User: The target is the ENT domain of human EMSY, the BRCA2-interacting transcriptional repressor.

Target sequence: CKRILRKLELEAYAGVISALRAQGDLTKEKKDLLGELSKVLSISTERHRAEVRRAVNDERLTTIAHNMSGPNSSSEWSIEGRRLV

Starting nanobody sequence: QVQLVETGGGLVQPGGSLRLSCTASGFTVGNYYMYWVRQAPGKGLEWLSEIAPGSDEISYADSVKGRFTISRDNAKNTLYLQMNSLQPDDTAVYFCAKDAARHPTDYYGAAYWGQGTQVTVSS

Predicted starting complex, target first:
């Protein structure tokens, strides 16, 4: 049961990241929402960053975001996904 | 097919400089997080520097900050690492890497990389 629950939690977080990416660039509202969601689903900072990078690398999501909100839809997402050392 | 070819390594004296190149094929370097890692003899991989897609946001590991500079040339589809003030402990095989995350289960450590280029810093 715990393994199945964890899979559901991770899939849900990934789905939200993909949907928010496809809407357009990252906004403060989306960032705040993801912060709260990551607390509820116990998403680590490293997992969050990995999901953002996956979504930024996804050419299909980028195409949707461009169509929905125009060019320049990835700047804040790219900053969010960068490695912090 | 994704291919990365590192060049520019060699033997250099302490305090010297080298510029490494990473020529990519099968993808556009500006669309992905690209980074450099190295592997010193008998050690694991050490992440060095990363450049973000589209925004030119750049990160460095503390061990190389101020001495190494990552850059890219999208027209040549090439990533660079300028290495200054080299010391013997910079001796390693250097790899460029493309972030490979395409699926929710692909974590940020899943990457394509090339064969590497040897850098040796010795008097």
């Amino acid at each position: 049961c715990k393994r199945i629950l964890r899979k559901l939690e991770l899939e849900a977080y990934a789905g939200v990241i993909s949907a928010l990416r496809a809407q357009g660039d990252l906004t403060k509202e989306k960032k705040d929402l993801l912060g709260e969601l990551s607390k509820v689903l116990s998403i680590s900072t490293e997992r969050h960053r990995a999901e953002v990078r996956r979504a930024v690398n996804d050419e299909r999501l980028t195409t949707i975001a461009h169509n929905m909100s125009g060019p320049n839809s990835s700047s804040e997402w790219s900053i969010e996904g960068r490695r912090l050392v | 097919q994704v291919q990365l070819v590192e060049t520019g390594g060699g033997l250099v004296q302490p305090g010297g400089s080298l510029r490494l190149s990473c020529t990519a094929s099968g993808f556009t370097v500006g669309n992905y997080y690209m980074y450099w890692v190295r592997q010193a003899p008998g050690k694991g991989l050490e992440w060095l520097s990363e450049i973000a897609p589209g925004s030119d946001e750049i990160s460095y590991a503390d061990s190389v900050k101020g001495r190494f500079t990552i850059s890219r040339d999208n027209a040549k589809n090439t990533l660079y690492l300028q290495m200054n003030s080299l010391q013997p402990d910079d001796t390693a095989v250097y790899f460029c890497a493309k972030d490979a995350a395409r699926h929710p289960t692909d974590y940020y450590g899943a990457a394509y990389w090339g064969q590497g280029t040897q850098v040796t810093v010795s008097s």

Advisor: All structures and outcomes here are predicted rather than measured, so real binding may differ.

User: What do Tyr33Trp and Pro104Thr do to the starting nanobody?

Advisor: The design ranks just as poorly as the start, which remains the parent sequence. Position 33 is in CDR1 and 104 in CDR3, but neither sequence docks reliably enough to compare their contacts.

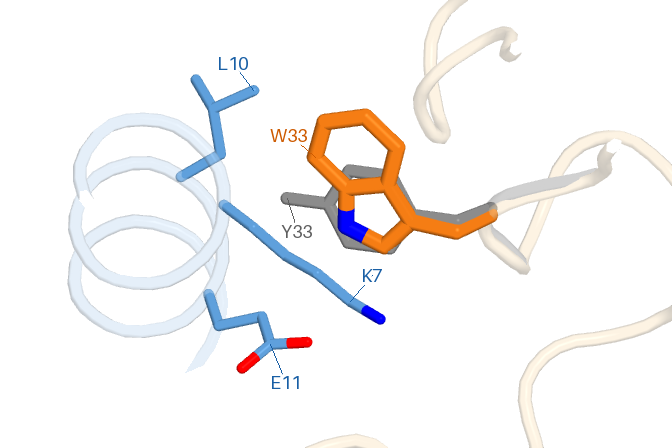
Tyr33Trp near target Lys7, Leu10 and Glu11, with the old binder overlaid on the new pose (old side chain gray, new orange, target residues blue). Only one of the repeated predictions is pictured each time, with dashes for its possible hydrogen bonds; some don't hold up in repeat predictions, and the text doesn't count them.

User: What about Tyr33Phe with Ala101Gly?

Advisor: The ranking stays equally low, and the parent sequence is unchanged. Removing a hydroxyl from CDR1 and a methyl from CDR3 still leaves no trustworthy binding mode.

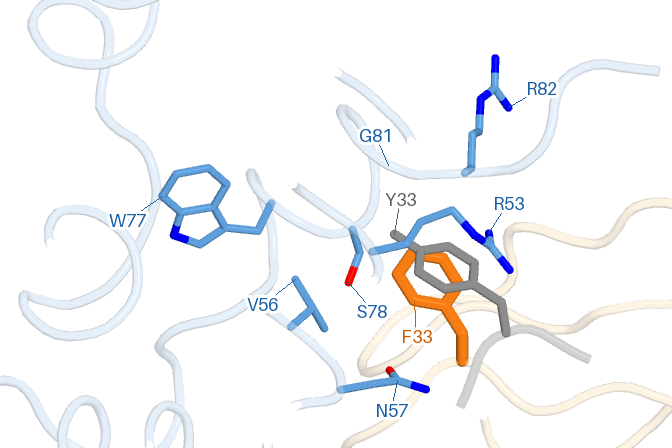
Tyr33Phe among target Arg53, Val56, Asn57, Trp77, Ser78, Gly81 and Arg82.

User: And Tyr32Lys with Tyr33Trp?

Advisor: Predicted affinity is higher, and this becomes the parent sequence. CDR1 now has a defined site. Lys32 forms a salt bridge with target Glu59, rests against Asn57, and hydrogen bonds to Thr62 and the Val56 backbone. Trp33 lies against target Arg53, Val56, Asn57, Ser78, Gly81 and Arg82, with a backbone hydrogen bond to Asn57. A broad ring between helices and a complementary charge plausibly suit this surface, though neither mutation is tested alone.

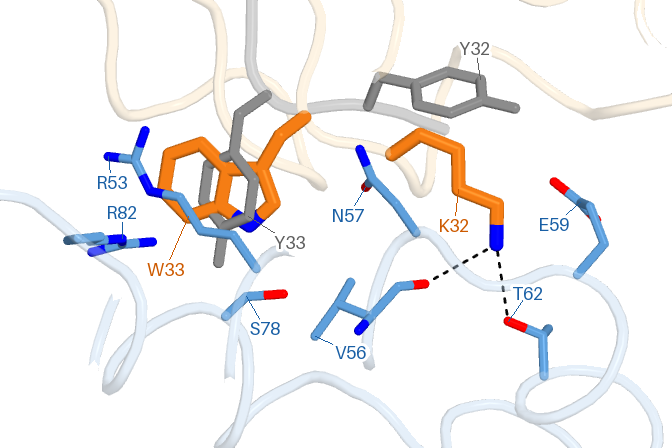
Tyr32Lys and Tyr33Trp with target Arg53, Val56, Asn57, Glu59, Thr62, Ser78 and Arg82.

User: How do Phe27Asn, Trp33Glu and Glu57Tyr fare?

Advisor: They are predicted to impair binding and are dropped. In the parent sequence, Phe27 of CDR1 touches target Glu59, and Glu57 of CDR2 forms a salt bridge with target Arg82. The mutant has no reliable placement. Exchanging the large Trp33 ring for a carboxylate may be costly, but the other mutations could contribute.

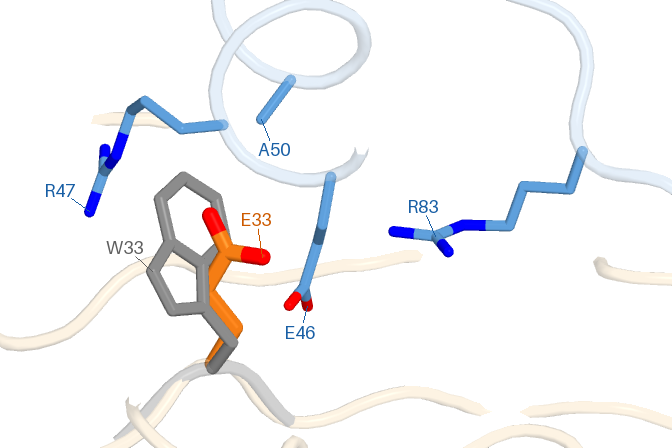
Trp33Glu near target Glu46, Arg47, Ala50 and Arg83, with the old binder overlaid on the new pose.

User: What happens with Trp33Phe and Glu57Tyr?

Advisor: The design ranks slightly higher, and both mutations carry forward. Phe33 keeps the backbone bond to target Asn57 and most of the tryptophan's contacts, suggesting a smaller ring suffices. Tyr57 gives up the salt bridge to target Arg82 but still lies against it, and hydrogen bonds to the Arg83 backbone. As the pose shifts, framework Trp47 meets target Arg83, and binder Glu50 loses its salt bridge to target Arg53.

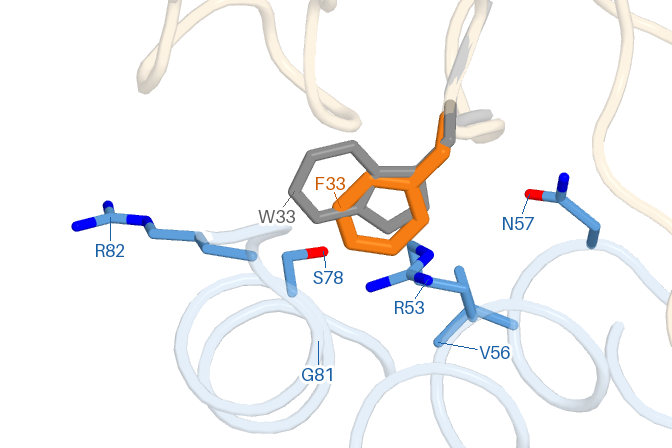
Trp33Phe beside target Arg53, Val56, Asn57, Ser78, Gly81 and Arg82.

User: What about Arg102Gly and Pro104Gly in CDR3?

Advisor: Predicted affinity is about the same, so the parent sequence stands. Position 102 only grazes target Arg54 either way, while position 104 trades contact with target Leu10 for a faint touch on Glu11. The nanobody moves, bringing its Glu50 against target Arg82 and Leu84 but losing some packing at its own Lys32, Pro53 and Tyr57. These changes may cancel out.

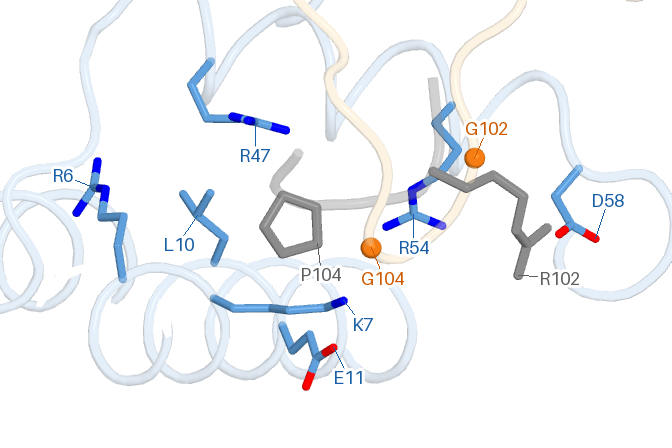
Arg102Gly and Pro104Gly with target residues including Leu10, Glu11 and Arg54.

User: And Phe33Tyr, Tyr35Gln and Asp99His together?

Advisor: The ranking hardly moves, and none is kept. Tyr33 adds a hydrogen bond to the backbone of target Ser78. Target Arg53 loses its hydrogen bond from Tyr35 in CDR1 and its salt bridge from Asp99 in CDR3. Gln35 only brushes target Arg83, but His99 settles against target Ala50, Arg53 and Arg54, and binder Glu50 pairs with that Arg53 in the shifted pose, perhaps compensating.

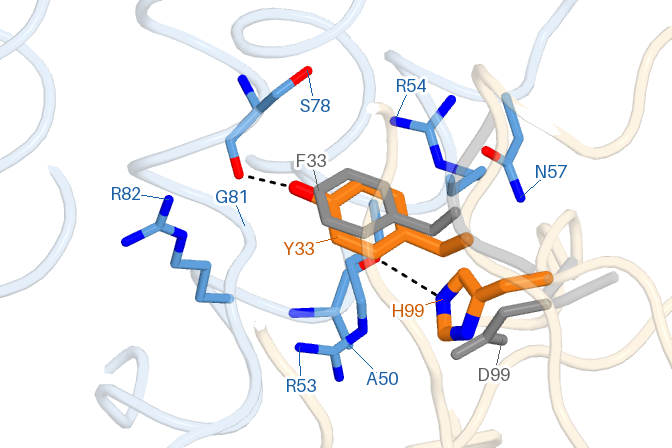
Phe33Tyr and Asp99His with target residues including Ala50, Arg53, Arg54, Asn57 and Ser78.

User: What do Lys32Tyr and Pro104Gly do?

Advisor: The modelled interaction gets weaker, and the parent sequence stays. The mutations remove the lysine that pairs with target Glu59 and the proline that touches target Leu10. Docking becomes too uncertain to show whether anything replaces those contacts.

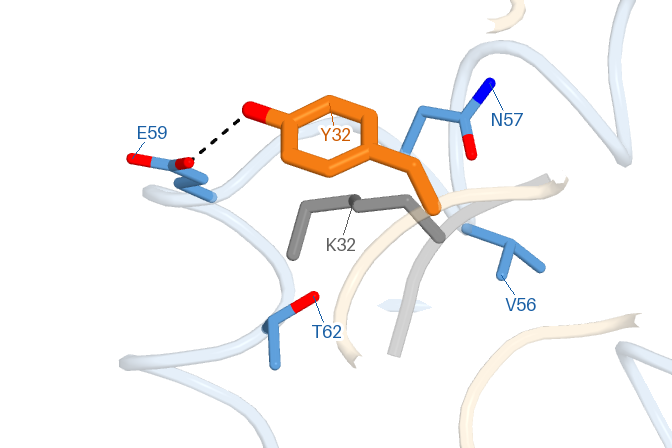
Lys32Tyr near target Val56, Asn57, Glu59 and Thr62.

User: What about Lys32Tyr, Arg102Gly and Pro104Gly?

Advisor: Predicted affinity is far higher, making this the parent sequence. Tyr32 lies against target Asn57 without the Glu59 salt bridge, Gly102 skims Arg54, and Gly104 has no lasting contact. The pose shifts: binder Tyr35 moves its hydrogen bond from target Arg53 to Arg83, and binder Glu50 gains contact with target Arg82 and a bond to the Leu84 backbone.

Only Arg102Gly separates this design from the previous one, yet the two glycines change little while Lys32 is present. Tyr32 and Gly102 therefore appear to depend on each other. Shedding positive charge near an arginine-rich surface, with a more flexible CDR3, may allow the new fit.

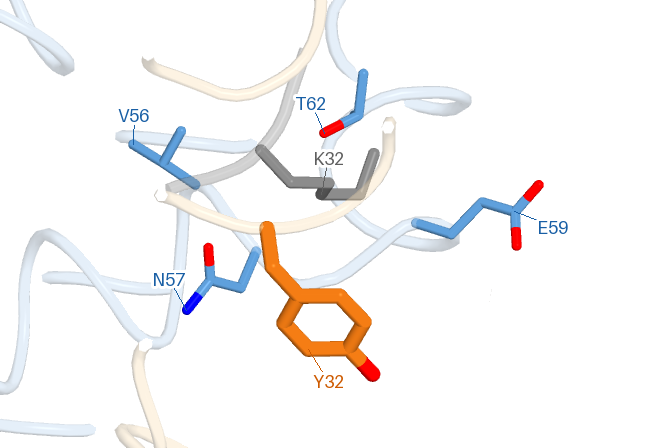
Lys32Tyr alongside target Val56, Asn57, Glu59 and Thr62.

User: How do Pro53Ala, Ile58Ala and His103Ser compare?

Advisor: The modelled interaction is essentially unchanged, and they are not adopted. Binder positions 58 in CDR2 and 103 in CDR3 have no persistent target contact before or after. In CDR2, Pro53 touches target Val56, whereas Ala53 bonds through its backbone to target Ser78. Binder Ser55 also gains a bond to that serine, possibly offsetting those that binder Asp56 loses.

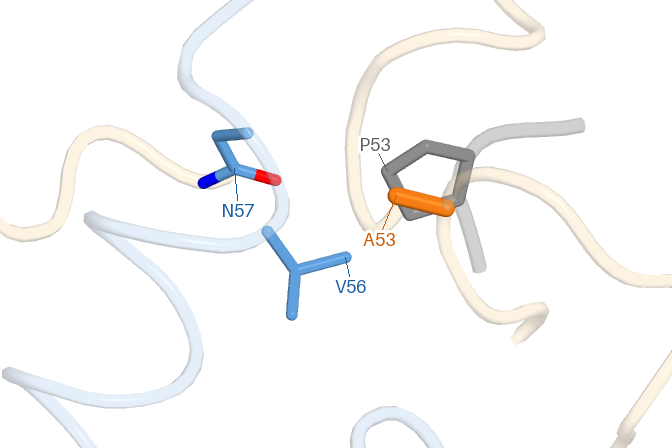
Pro53Ala beside target Val56 and Asn57.

User: And Pro53Ala with Ala101Gly?

Advisor: This design ranks far lower and is discarded. Ala53 keeps the proline's contact with target Val56. Gly101 retains the backbone bond to target Asn57 but loses the alanine's packing against Arg53 and Arg54. Bonds to target Leu84 and Ser74 also disappear, although CDR3 gains contacts elsewhere. Since Pro53Ala is tolerated in the previous design, the missing methyl at 101 is the likelier cause, though it is not isolated.

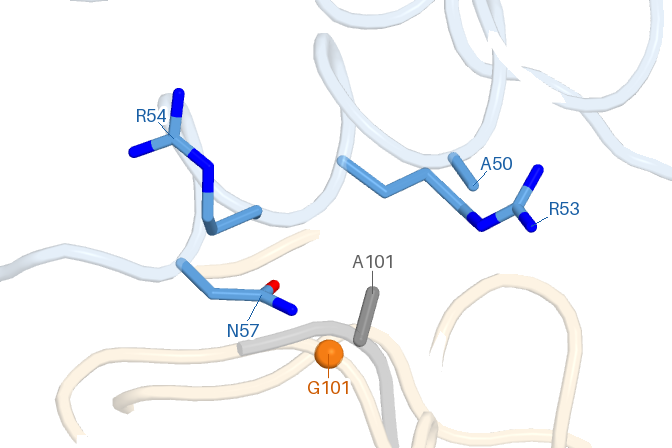
Ala101Gly with target Ala50, Arg53, Arg54 and Asn57.

User: What comes of Asp56Ser, Gly102Arg and Thr105Asp?

Advisor: They are predicted to weaken binding greatly, so the parent sequence holds. Asp56 in CDR2 hydrogen bonds to target Ser74 and Ser78 and touches Ser75, while Thr105 in CDR3 has no stable partner. The mutant cannot be placed with confidence. Serine may be too short to maintain those bonds, and restoring Arg102 puts positive charge near target Arg54.

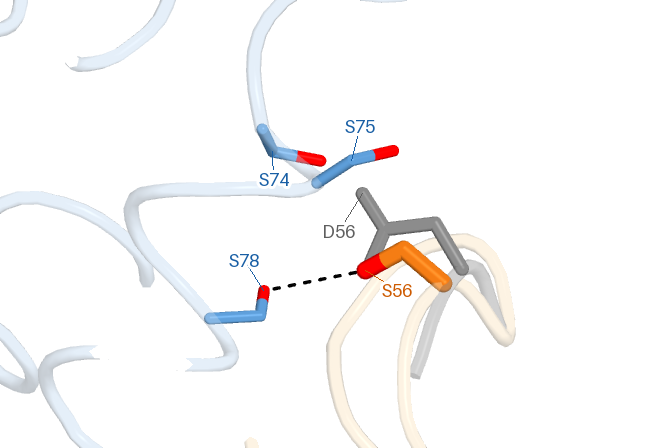
Asp56Ser beside target Ser74, Ser75 and Ser78.

User: What about Asp56Gln and Tyr57Leu?

Advisor: Predicted affinity is much lower, and neither is kept. In the parent sequence, Asp56 engages the target's serines while Tyr57 covers target Ser78, Ile79 and Arg82. No dependable pose remains. Glutamine is longer than aspartate and uncharged, and leucine lacks a flat face to lay against arginine, so either could disturb the fit.

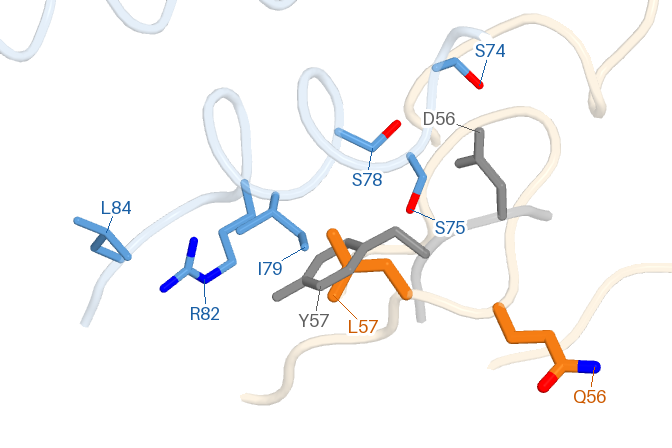
Asp56Gln and Tyr57Leu with target Ser74, Ser75, Ser78, Ile79, Arg82 and Leu84.

User: And Glu50Ile with Asp106Ile?

Advisor: The modelled interaction gets far weaker, leaving the parent sequence in place. Glu50 in CDR2 runs along target Arg82, Arg83 and Leu84, hydrogen bonding to the backbone of the latter two, whereas Asp106 in CDR3 makes no consistent contact. The mutant's placement is uncertain, but an isoleucine side chain cannot form those bonds, which points tentatively to position 50.

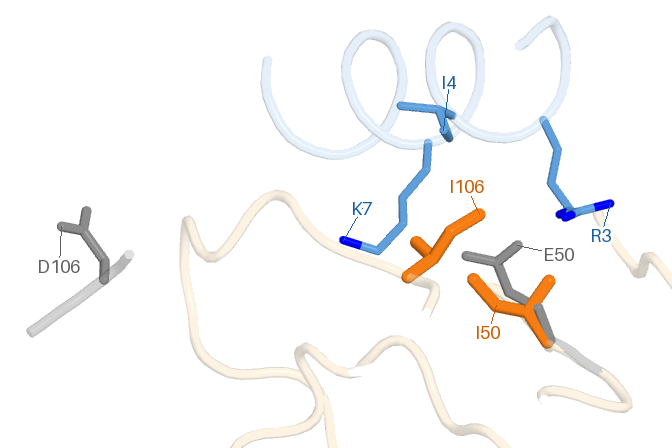
Glu50Ile and Asp106Ile with target Arg3, Ile4 and Lys7, the old binder overlaid on the new pose.

User: How about Tyr32Leu and Glu50Trp?

Advisor: The pair is predicted to impair binding severely and is set aside. It replaces the ring against target Asn57 and the carboxylate that holds the target loop at Arg83 and Leu84. Tryptophan may be too bulky there and cannot accept hydrogen bonds as glutamate does, but there is no credible pose to confirm this.

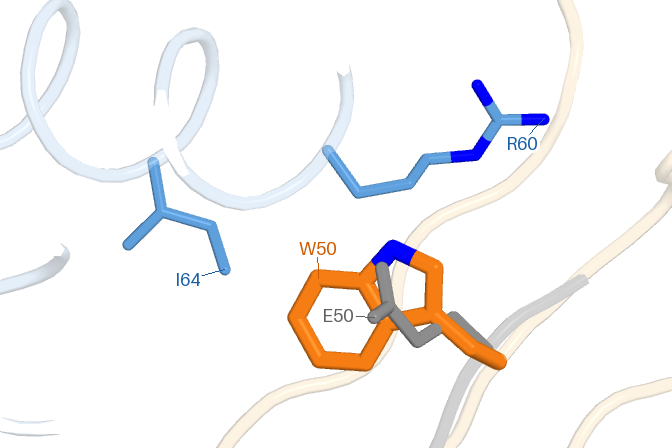
Glu50Trp near target Arg60 and Ile64, with the old binder overlaid on the new pose.

User: What do Tyr35Trp, Ser59Trp and Tyr108Lys do?

Advisor: The design ranks lower and is not carried forward. Trp35 touches target Arg83 and Leu84 but lacks the tyrosine's hydrogen bond. In CDR2, Trp59 reaches target Leu84 and Val85, where serine hardly made contact. In CDR3, Lys108 keeps the contact with target Glu46 and adds a salt bridge to it. Meanwhile, binder Asp56 loses its bond to target Ser78, and binder Tyr57 leaves target Ser78 and Ile79. Those losses may outweigh the gains.

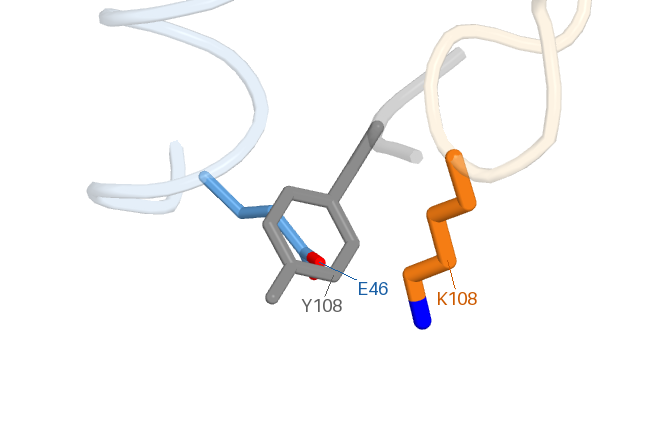
Tyr108Lys beside target Glu46.

User: And Glu50Trp with Pro53Val?

Advisor: Predicted affinity is far lower, so the parent sequence is retained. These CDR2 mutations replace the glutamate bonded to the target's loop and the proline against target Val56, and the nanobody no longer docks convincingly. Every design replacing Glu50 fares badly, which suggests it matters, although each carries another mutation.

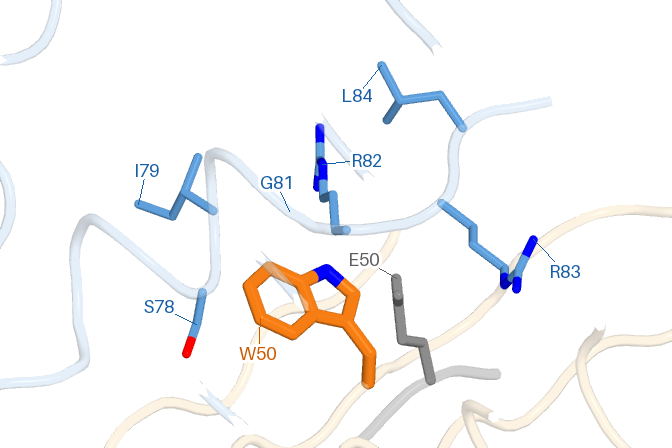
Glu50Trp with target Ser78, Ile79, Gly81, Arg82, Arg83 and Leu84.

User: What about Phe33Tyr, Ala101Gly and Gly109Leu?

Advisor: Together they are predicted to weaken binding and are dropped. Tyr33 adds a bond to the backbone of target Ser78, and Leu109 in CDR3 leans on target Arg83, which glycine only grazed. However, Gly101 loses the alanine's packing and its bond to target Asn57. Binder Tyr35 and Asp56 also lose their hydrogen bonds, so the new contacts seem to come at the expense of more useful ones.

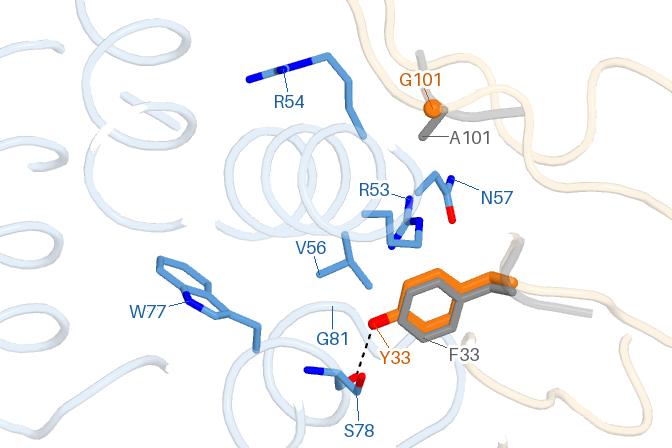
Phe33Tyr and Ala101Gly with target residues including Arg53, Arg54, Asn57 and Ser78.

User: How do Asp56Gln and Ala110Gln fare?

Advisor: The modelled interaction gets much weaker, and the parent sequence stays. Asp56 bonds to target Ser74 and Ser78, and Ala110 in CDR3 bonds through its backbone to target Arg83. With the glutamines, no reliable pose emerges. Longer side chains may fit poorly at either site, and their effects cannot be separated.

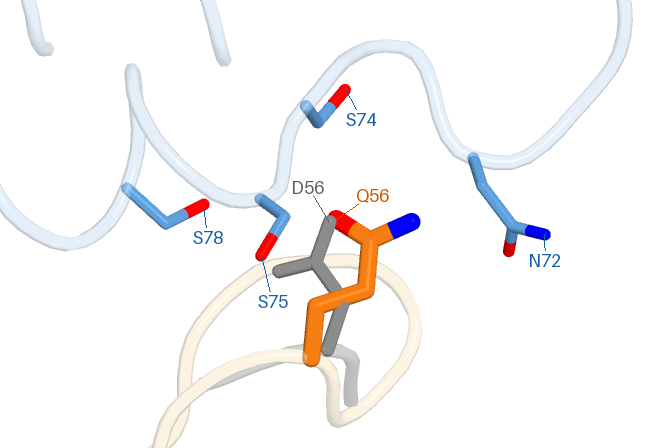
Asp56Gln near target Asn72, Ser74, Ser75 and Ser78.

User: Which design is best overall, and what does this target want from a binder?

Advisor: The design made with Lys32Tyr, Arg102Gly and Pro104Gly ranks highest, far above the start, with a moderately confident predicted interface. Position 32 is back to tyrosine, so its net mutations are Tyr33Phe, Glu57Tyr, Arg102Gly and Pro104Gly.

Final sequence: QVQLVETGGGLVQPGGSLRLSCTASGFTVGNYFMYWVRQAPGKGLEWLSEIAPGSDYISYADSVKGRFTISRDNAKNTLYLQMNSLQPDDTAVYFCAKDAAGHGTDYYGAAYWGQGTQVTVSS

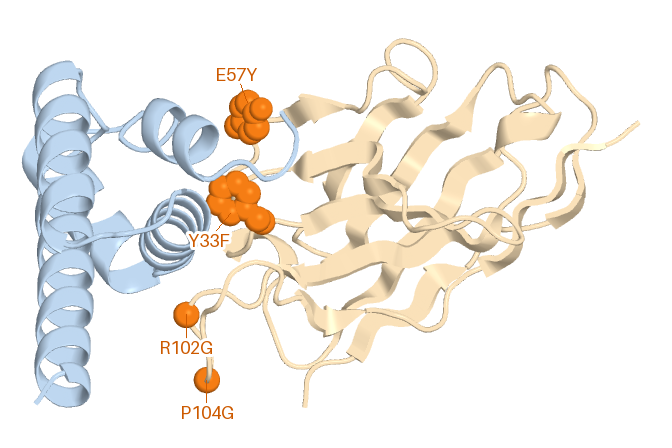
The final complex, with the target pale blue, the binder pale orange and side chains that differ from the start as orange spheres.

The predictions favor aromatic rings against the target's helices: Tyr32 on target Asn57, Phe33 across target Arg53, Val56 and Ser78, and Tyr57 over target Ser78, Ile79 and neighboring Arg82. They also favor well-placed acidic side chains, with Glu50 bonding to the backbone of target Arg83 and Leu84, and Asp56 to target Ser74 and Ser78. Asp99 pairs with target Arg53 and Arg83, although histidine is tolerated there in one earlier combination. Binder Tyr35, Trp47 and the Ala110 backbone further surround target Arg83.

In CDR3, the predictions favor small residues: alanine at 101 against target Arg53 and Arg54, and glycine at 102 when accompanied by Tyr32 and Gly104. They disfavor designs that put hydrophobic bulk at binder position 50, replace Asp56, trim Ala101 to glycine or combine Arg102 with Tyr32. Extra contacts elsewhere do not appear to repay loosening CDR2 from the target's serines. Because the mutations come in groups, these preferences for single positions remain inferences.